# Editing an antibody Fv against an Arthrobacter DUF427 domain-containing protein

Target: MPKAVWNNQVIAESATTVLVEGNHYFPKDSVKEEFFRPSPTQTTCPWKGQAHYVTLEADGKQSVDAGWFYPQPKDAAQNIKDHYAFWRDVVVTD

Starting Fv, numbered sequentially along each chain: VH: QVQLVQSGSELKKPGASVKVSCKASGYTFTDYDMNWVRQAPGQGLEWMGWINTYTGKPTYAQGFTGRFVFSLDTSVSTAYLQISSLKAEDTAVYYCAREYPALDSDPPPFDPLGVWGQGTTVTVSS VL: DIQMTQSPSTLSASVGDRVTITCRASQSIYERLAWYQQKPGKAPKLLIYKATNLQSGVPSRFSGSGSGTEFTLTISSLQPDDFATYYCQQYDRFPLTFGQGTKLEIK

In silico complex, binder last:
């Protein structure tokens, strides 16, 4: 079962992730949003659309922009709408 | 074929303004963000910031938040760098550069700069 | 900000030599490092991305290695066309930062 671990805590776990370009996209209802903080960062993907980011925060530690999602994905990426992916110091395992 | 073609070299006096254009072709302009890079004579490369070509929102590196303005005209697939109140230390080559979306790019927030304009030399002489 | 430090600043070498240029990041950038080649009067050219991946059209004598904070660019057998300035650049986080450059000169 795919899960994401940060700061020794499971922050997302789901059997129904979508795998796109080697990234597990976790359904919104499978993530622990209490760890999320807003980020003003947005980047452009030519086929997925505008990526938005979240910063992880817990116990006085931060991982800036360590999660991303596409709130308004392009047509080819509708399957990851309302899903989150993680990188940097987040360990994602199958 | 993907290309970035910049406007020609400029010779300016201190206090003047300059607007460098970067015309893109061979791809959908609003699908890739645009970066600006400065190289002063005999110096290394310095990232100035980038502009989201879909939203039009610029982000400036520290040191470029005052006299430097990034803008777009999406109807002609062109990015602009405007420098006001030119100083001698603004003498440099200015490059536009588009991110290269590597196959298997993971994670997505930033890509390397794979497509570069030819550079525009701005010379500010007193 | 992540500081990128290249060494050496200048390297003298002969055609046929194996040369290595190093780049150190002040914090882990994982594998998100690019190498660029720049000749006088020309725009930089992307050689390597993701620390080790050769850009299309770049000769196989170029290779990259490293992760975290330590990275190297290697040219296995130096050719006349390779005399240029080389820059590393991290693209892990804002602001994007370049190394100061390494000028590779003919000996």
């Amino acid at each position: 079962m795919p899960k994401a671990v940060w700061n020794n805590q499971v922050i997302a776990e789901s059997a129904t992730t979508v795998l796109v370009e080697g990234n597990h996209y976790f359904p919104k209802d499978s993530v622990k949003e209490e760890f999320f903080r807003p980020s003003p960062t947005q980047t452009t993907c030519p086929w997925k659309g505008q990526a938005h980011y979240v910063t992880l925060e817990a116990d006085g530690k931060q991982s800036v922009d360590a999660g991303w999602f596409y709130p308004q994905p392009k047509d080819a990426a509708q399957n990851i709408k309302d899903h989150y992916a993680f990188w940097r110091d987040v360990v994602v395992t199958d | 074929q993907v290309q970035l073609v910049q406007s020609g070299s400029e010779l300016k006096k201190p206090g003047a303004s300059v607007k460098v254009s970067c015309k893109a072709s061979g791809y959908t302009f609003t699908d890739y963000d645009m970066n600006w890079v400065r190289q002063a004579p005999g110096q290394g490369l310095e990232w100035m910031g980038w502009i989201n070509t879909y939203t039009g929102k610029p982000t400036y590196a520290q040191g470029f938040t005052g006299r430097f303005v990034f803008s777009l005209d999406t109807s002609v697939s062109t990015a602009y760098l405007q420098i006001s109140s030119l100083k001698a230390e603004d003498t440099a080559v200015y490059y536009c550069a588009r991110e290269y979306p590597a196959l298997d790019s993971d994670p997505p927030p930033f890509d390397p700069l794979g497509v570069w304009g030819q550079g525009t030399t701005v010379t500010v002489s007193s | 900000d992540i500081q990128m430090t290249q060494s050496p600043s200048t390297l003298s070498a002969s055609v046929g030599d194996r040369v290595t240029i190093t780049c150190r990041a002040s914090q882990s950038i994982y594998e998100r490092l690019a190498w660029y080649q720049q000749k006088p009067g020309k725009a930089p050219k992307l050689l390597i991305y993701k620390a080790t991946n050769l850009q299309s059209g770049v000769p196989s004598r170029f290779s990259g290695s490293g992760s975290g904070t330590e990275f190297t660019l290697t040219i296995s057998s130096l050719q006349p066309d390779d005399f240029a300035t080389y820059y590393c650049q991290q693209y892990d986080r804002f602001p994007l930062t370049f190394g100061q450059g390494t000028k590779l000169e003919i000996k």

All structures and binding changes described here were predicted by computer, not measured in the lab.

## 1. VH F110W

VH F110W, in CDR-H3, was predicted to be neutral. The phenylalanine had only grazed target T43, whereas the larger indole lay against target W87. That new aromatic contact brought no clear gain, and the starting design remained the running best.

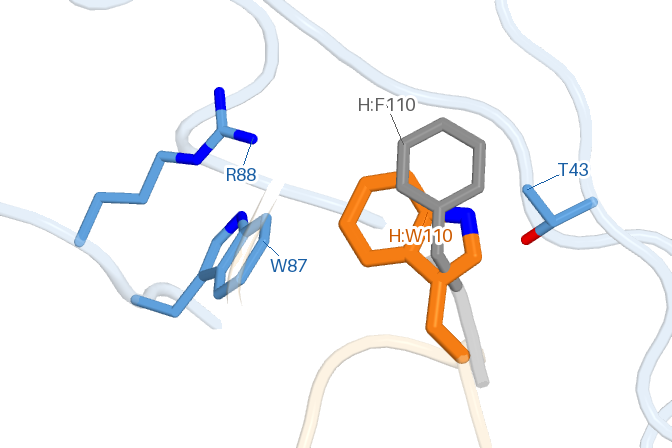
VH F110W near target T43, W87 and R88, with the old side chain gray, the new one orange and target residues blue. Only one of the repeated predictions is pictured each time, with dashes for its possible hydrogen bonds; the description keeps to bonds found in a majority of the models.

## 2. VH D33G and P109K

VH D33G with P109K reduced predicted binding. In CDR-H1, D33 had hydrogen-bonded to the side chain and backbone of target T44, while P109 in CDR-H3 had rested on target Y53 and W87. The mutant could not be placed with confidence. Losing the carboxylate or putting a charge against those rings could each have been responsible.

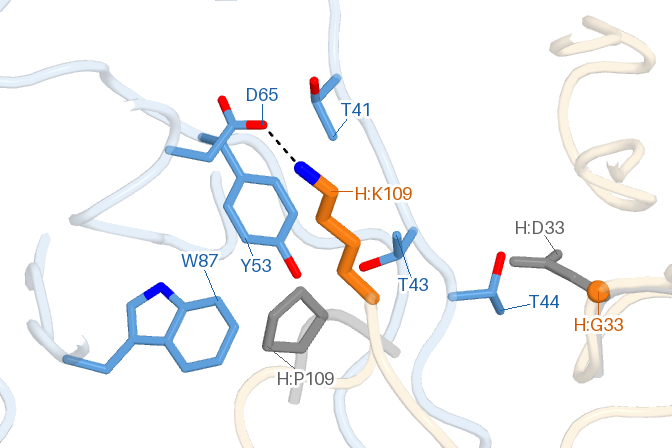
VH D33G and P109K with target T43, T44, Y53 and W87.

## 3. VL L96W

VL L96W, in CDR-L3, was predicted to be beneficial and became the running best. Neither side chain made lasting contact with the target, but CDR-H3 shifted its hold: VH F110 gained packing on target Y53 and W87, while VH P108 left target W68 and VH P109 left W87. The bulkier residue probably acted indirectly, by propping up that loop.

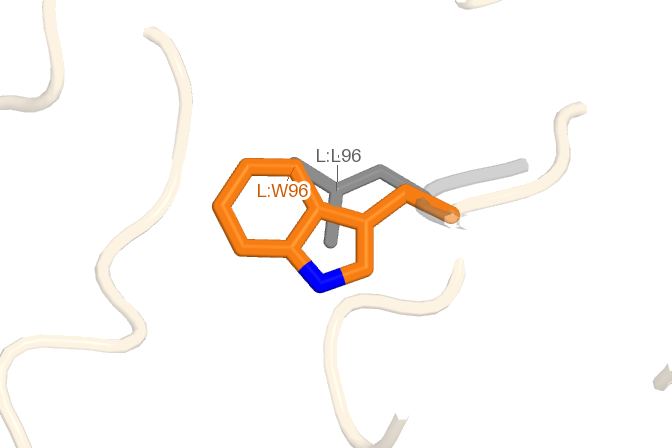
VL L96W, with no target residue close enough to draw.

## 4. VH D31T and F110V

VH D31T with F110V was predicted to be strongly deleterious. D31, in CDR-H1, had packed on target P46 and formed a salt bridge with target K74, and F110 had covered target T43, Y53 and W87. No reliable complex emerged. Threonine lacks the charge and valine the reach, so either edit might explain the loss.

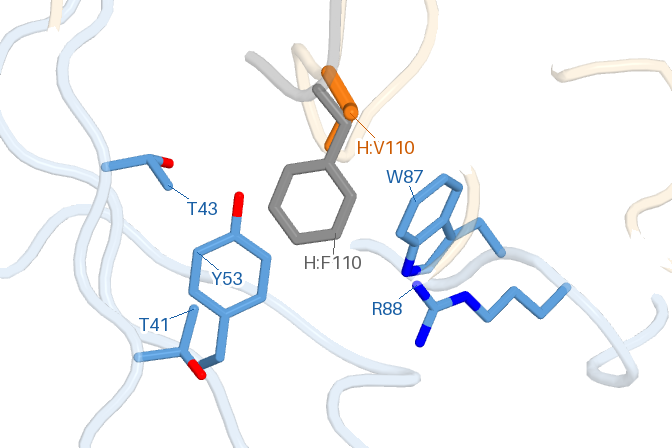
VH F110V, laid onto the earlier pose, near target T43, Y53 and W87.

## 5. VH Y54F and VL Y30K

Predicted binding fell sharply with VH Y54F and VL Y30K. VH Y54, in CDR-H2, had packed on target Q50. VL Y30, in CDR-L1, had lain against target R88 and hydrogen-bonded to the backbone of target D89. The mutant's pose was uncertain, but the lysine seemed the likelier cause, since it replaced a ring with a positive charge beside an arginine.

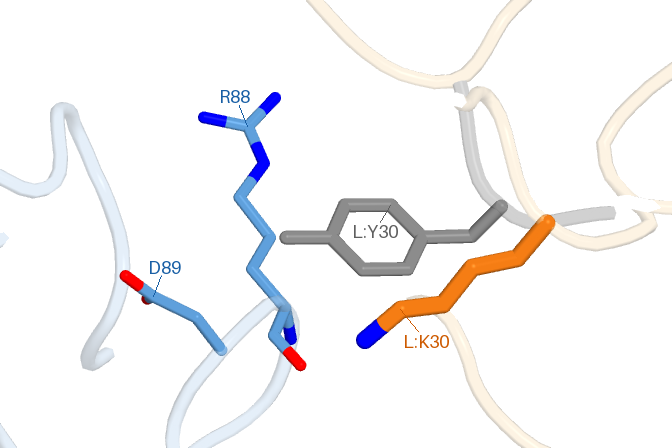
VL Y30K beside target R88 and D89.

## 6. VH D31F and Y32E

The CDR-H1 edits VH D31F and Y32E were predicted to destabilize the complex severely. Both original residues had packed on target P46, with D31 also pairing with target K74. No dependable pose was found. Exchanging the positions of acid and ring plausibly cost both the salt bridge and the aromatic cover over the proline.

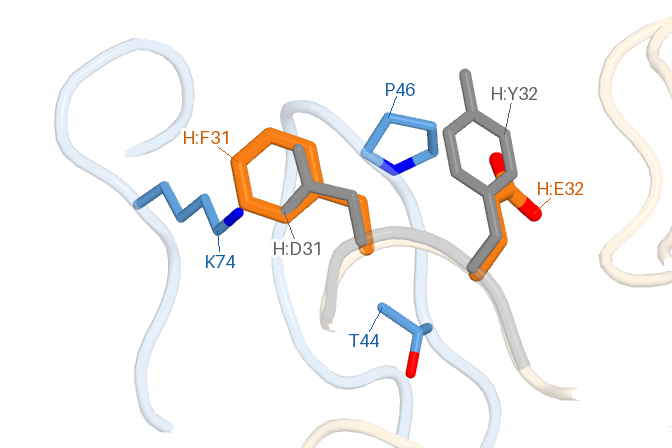
VH D31F and Y32E near target T44, P46 and K74.

## 7. VL Y30R and D92T

VL Y30R with D92T was predicted to be very harmful. R30 still packed on target R88, but bonded to its backbone instead of that of target D89. In CDR-L3, T92 kept the main-chain hydrogen bond to R88 and lost the aspartate's salt bridge. VH D106 also let go of target N23. Adding positive charge while removing negative charge probably suited R88 poorly.

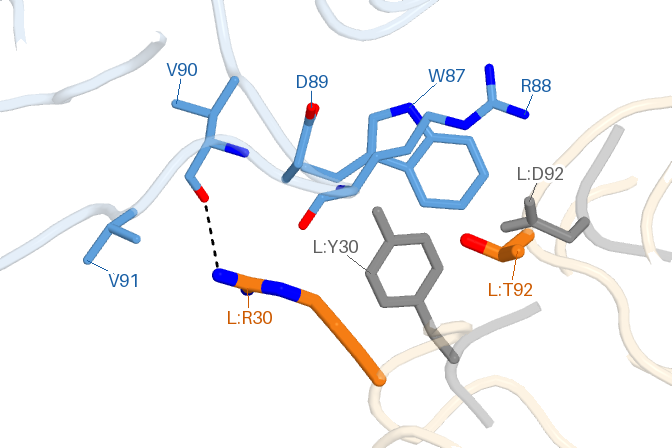
VL Y30R and D92T around target W87, R88 and D89.

## 8. VH D33I and VL R32K

VH D33I with VL R32K greatly reduced predicted binding. VH D33 had hydrogen-bonded to target T44, and VL R32, in CDR-L1, had packed on target W87 despite the like charge of nearby R88. The mutant had no convincing placement. Isoleucine cannot reproduce those hydrogen bonds, and lysine lacks the flat guanidinium that suits an indole, so both were suspect.

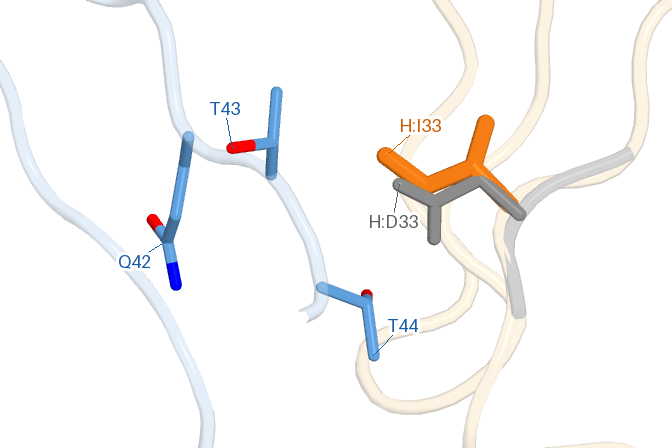
VH D33I, laid onto the earlier pose, beside target Q42, T43 and T44.

## 9. VH P107N and VL D92Y

VH P107N with VL D92Y was predicted to be deleterious. In CDR-H3, the proline's packing on target W68 gave way to an asparagine that touched and hydrogen-bonded to target E21. VL Y92 kept the main-chain bond to target R88 but substituted packing for the salt bridge, and VH D106 lost its bond to target N23. The new contacts apparently did not repay the old.

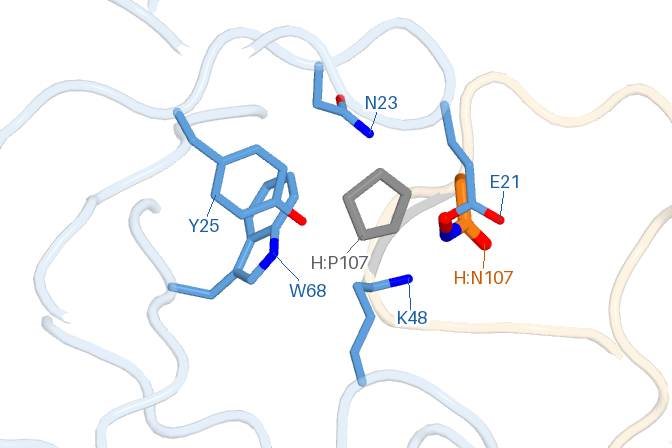
VH P107N near target E21, N23 and W68.

## 10. VH N52R and VL F94Y

VH N52R with VL F94Y was predicted to be highly destabilizing. N52, in CDR-H2, had hydrogen-bonded to target T44, Q50 and the backbone of Q42, whereas F94, in CDR-L3, had merely brushed target T41. The complex could not be modelled confidently. A long arginine in place of that compact polar network seemed the more probable cause.

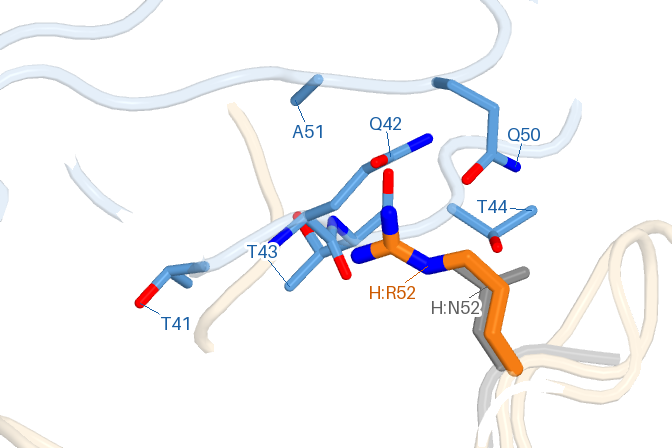
VH N52R, laid onto the earlier pose, among target Q42, T44 and Q50.

## 11. VH Y100I and P109G

The CDR-H3 edits VH Y100I and P109G improved predicted binding, and both entered the running best. Position 100 had no persistent target contact before or after. P109 had packed on target T43, while the glycine only skimmed T43 and T44.

Nearby, VH P108 gained packing on target A51, and the VH S105 backbone bonded to target N23. VH D106 lost its own bond to N23 but escaped the like charge of target E21, and VH N52 lost its bond to T44. The loop may have settled more comfortably, though neither edit could be credited alone.

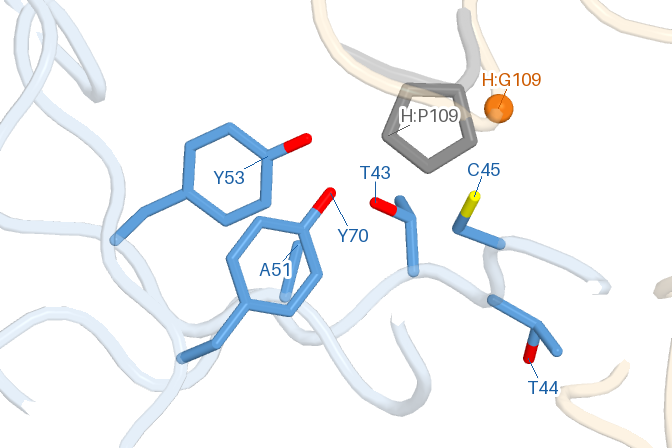
VH P109G near target T43, T44, A51 and Y53.

## 12. VH F110L and VL R93E

VH F110L with VL R93E was predicted to be harmful. The leucine retained packing on target W87 but lost target Y53. In CDR-L3, position 93 remained at the fringe of target R88, and reversing its charge produced no salt bridge. The missing aromatic contact was the more evident explanation.

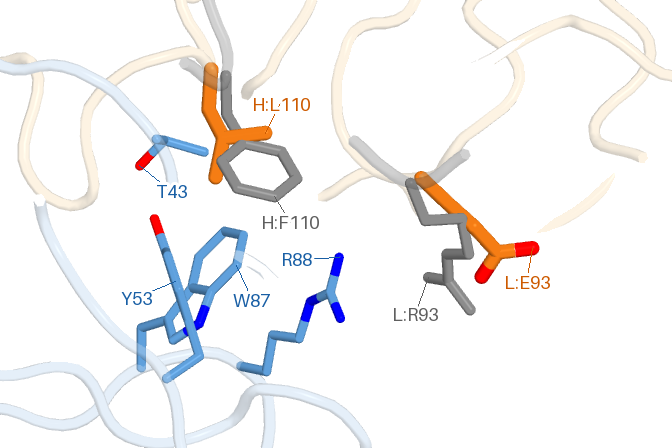
VH F110L and VL R93E with target Y53, W87 and R88.

## 13. VH K57M

VH K57M, in CDR-H2, left predicted binding essentially unchanged and was not carried forward. The lysine's hydrogen bond to the backbone of target P40 vanished, and methionine found no stable contact. The bond from VH S105 to target N23 also went, suggesting that neither bond contributed much.

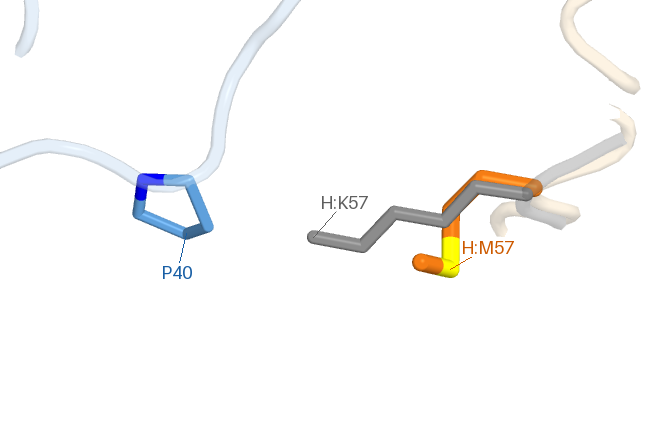
VH K57M beside target P40.

## 14. VH N52S and P108N

Predicted binding was much reduced by VH N52S and P108N. Serine still bonded to target Q50 but lost the Q42 backbone. P108 had nestled against target T43, T44, C45 and A51, with main-chain hydrogen bonds to T43 and Y53, whereas the asparagine sat only loosely there.

VH K57 and S105 also lost their hydrogen bonds. Gains elsewhere, including a salt bridge from VL D92 to target R88, evidently did not offset the weakening of these anchors.

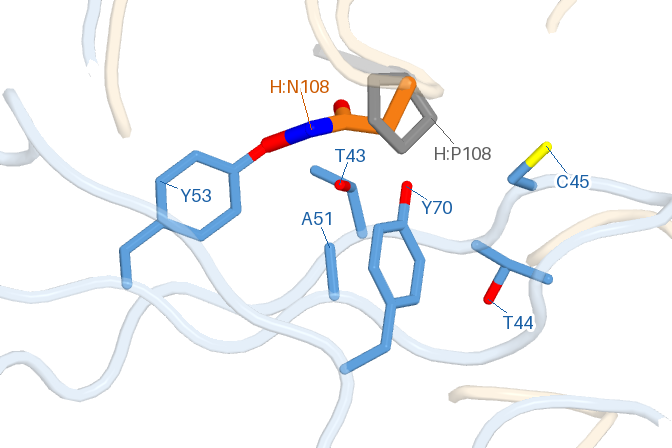
VH P108N among target T43, T44, C45, A51, Y53 and Y70.

## 15. VH Y54F and VL F94Y

VH Y54F with VL F94Y was predicted to be helpful and became the running best. VH F54 packed on target Q50 as the tyrosine had, and VL Y94 came into light contact with target T43. Elsewhere, VL Y30 regained its bond to the target D89 backbone and VL D92 its salt bridge with R88, while VH K57 released target P40.

The local contacts hardly explained the gain. Although the background had changed, the result supported VL Y30K and VH N52R as the damaging edits in mutants 5 and 10.

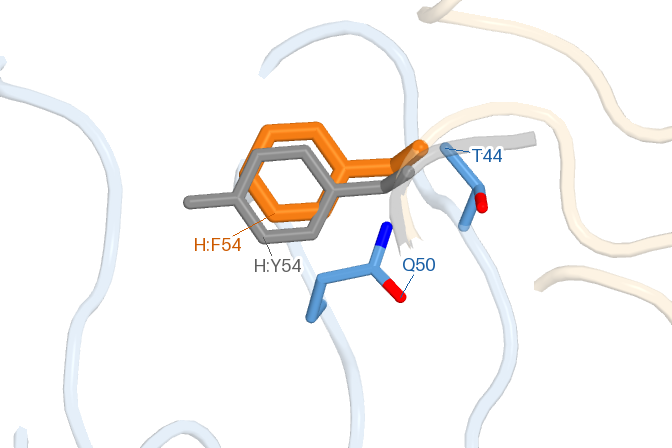
VH Y54F near target T44 and Q50.

## 16. VH N52T and VL R32Q

VH N52T with VL R32Q was predicted to be markedly deleterious. Threonine lost the hydrogen bonds to target Q42, T44 and Q50. Glutamine removed the like charge near target R88 but scarcely reached W87. VL Y30 lost its bond to target D89, although VH D106 gained packing on W87. Any electrostatic relief was apparently outweighed by the lost contacts.

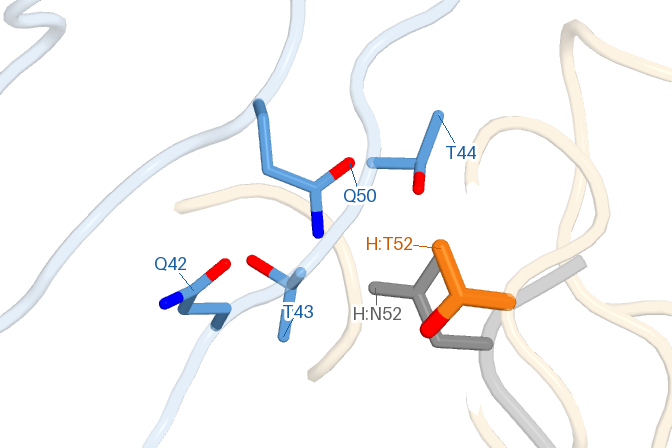
VH N52T among target Q42, T43, T44 and Q50.

## 17. VH Y32H and N52R

VH Y32H with N52R was predicted to destabilize the complex substantially. The smaller histidine kept only marginal contact with target P46. Arginine bonded to target Q42 and Q50 but not T44, and VH D33 lost its bond to the T44 backbone. The long side chain may have disturbed the network around T44, compounding the poorer packing on P46.

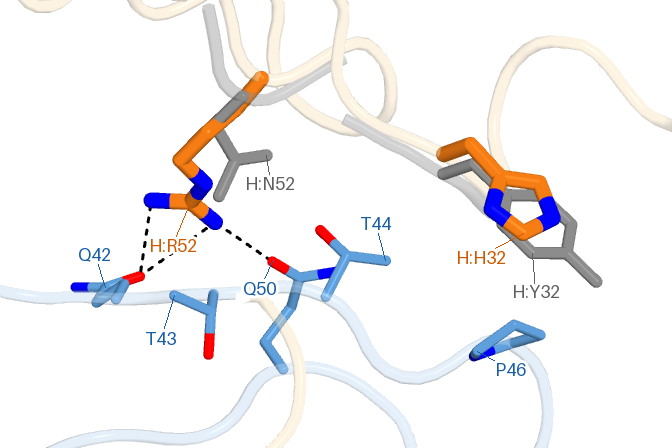
VH Y32H and N52R with target Q42, T44, P46 and Q50.

## The final design

Mutant 15 was the best overall, carrying VH Y54F, Y100I and P109G with VL F94Y and L96W. Its interface was modelled confidently, and its predicted binding was far better than at the start.

Final Fv: VH: QVQLVQSGSELKKPGASVKVSCKASGYTFTDYDMNWVRQAPGQGLEWMGWINTFTGKPTYAQGFTGRFVFSLDTSVSTAYLQISSLKAEDTAVYYCAREIPALDSDPPGFDPLGVWGQGTTVTVSS VL: DIQMTQSPSTLSASVGDRVTITCRASQSIYERLAWYQQKPGKAPKLLIYKATNLQSGVPSRFSGSGSGTEFTLTISSLQPDDFATYYCQQYDRYPWTFGQGTKLEIK

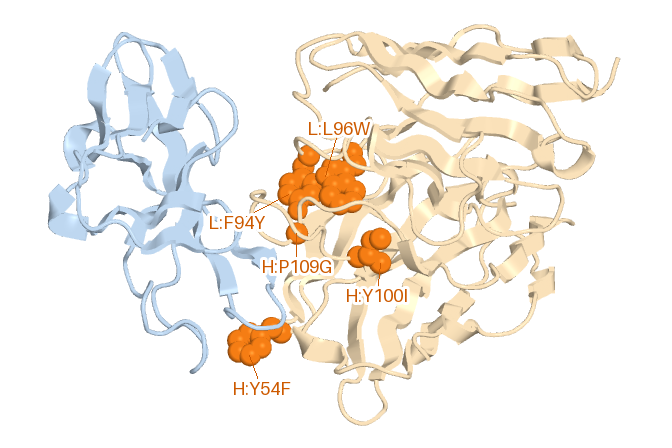
The final complex, with the target pale blue, the binder pale orange and the changed side chains as orange spheres.

## What this target wants

Most edits came in pairs, so individual preferences remain inferences. Along the target strands bearing Q42, T44 and Q50, the predictions favored short hydrogen-bonding side chains, namely aspartate at VH 33 and asparagine at VH 52. Every mutant that replaced either fared worse. Alongside them, VH W50 packed on target T43, and a ring without a hydroxyl sufficed at VH 54. Target P46 and K74 suited an acid at VH 31 and tyrosine at VH 32.

The target surface around Y53, W68 and W87 favored rings: prolines at VH 107 and 108 and a large aromatic at VH 110. The target's W87–D89 loop favored tyrosine at VL 30, arginine at VL 32 and aspartate at VL 92.

The predictions argued against positive charge at VL 30, polar replacements for those prolines, and smaller aliphatic residues at VH 110. They favored preserving these anchors and adjusting their surroundings, as with tryptophan at VL 96 and the paired isoleucine and glycine at VH 100 and 109.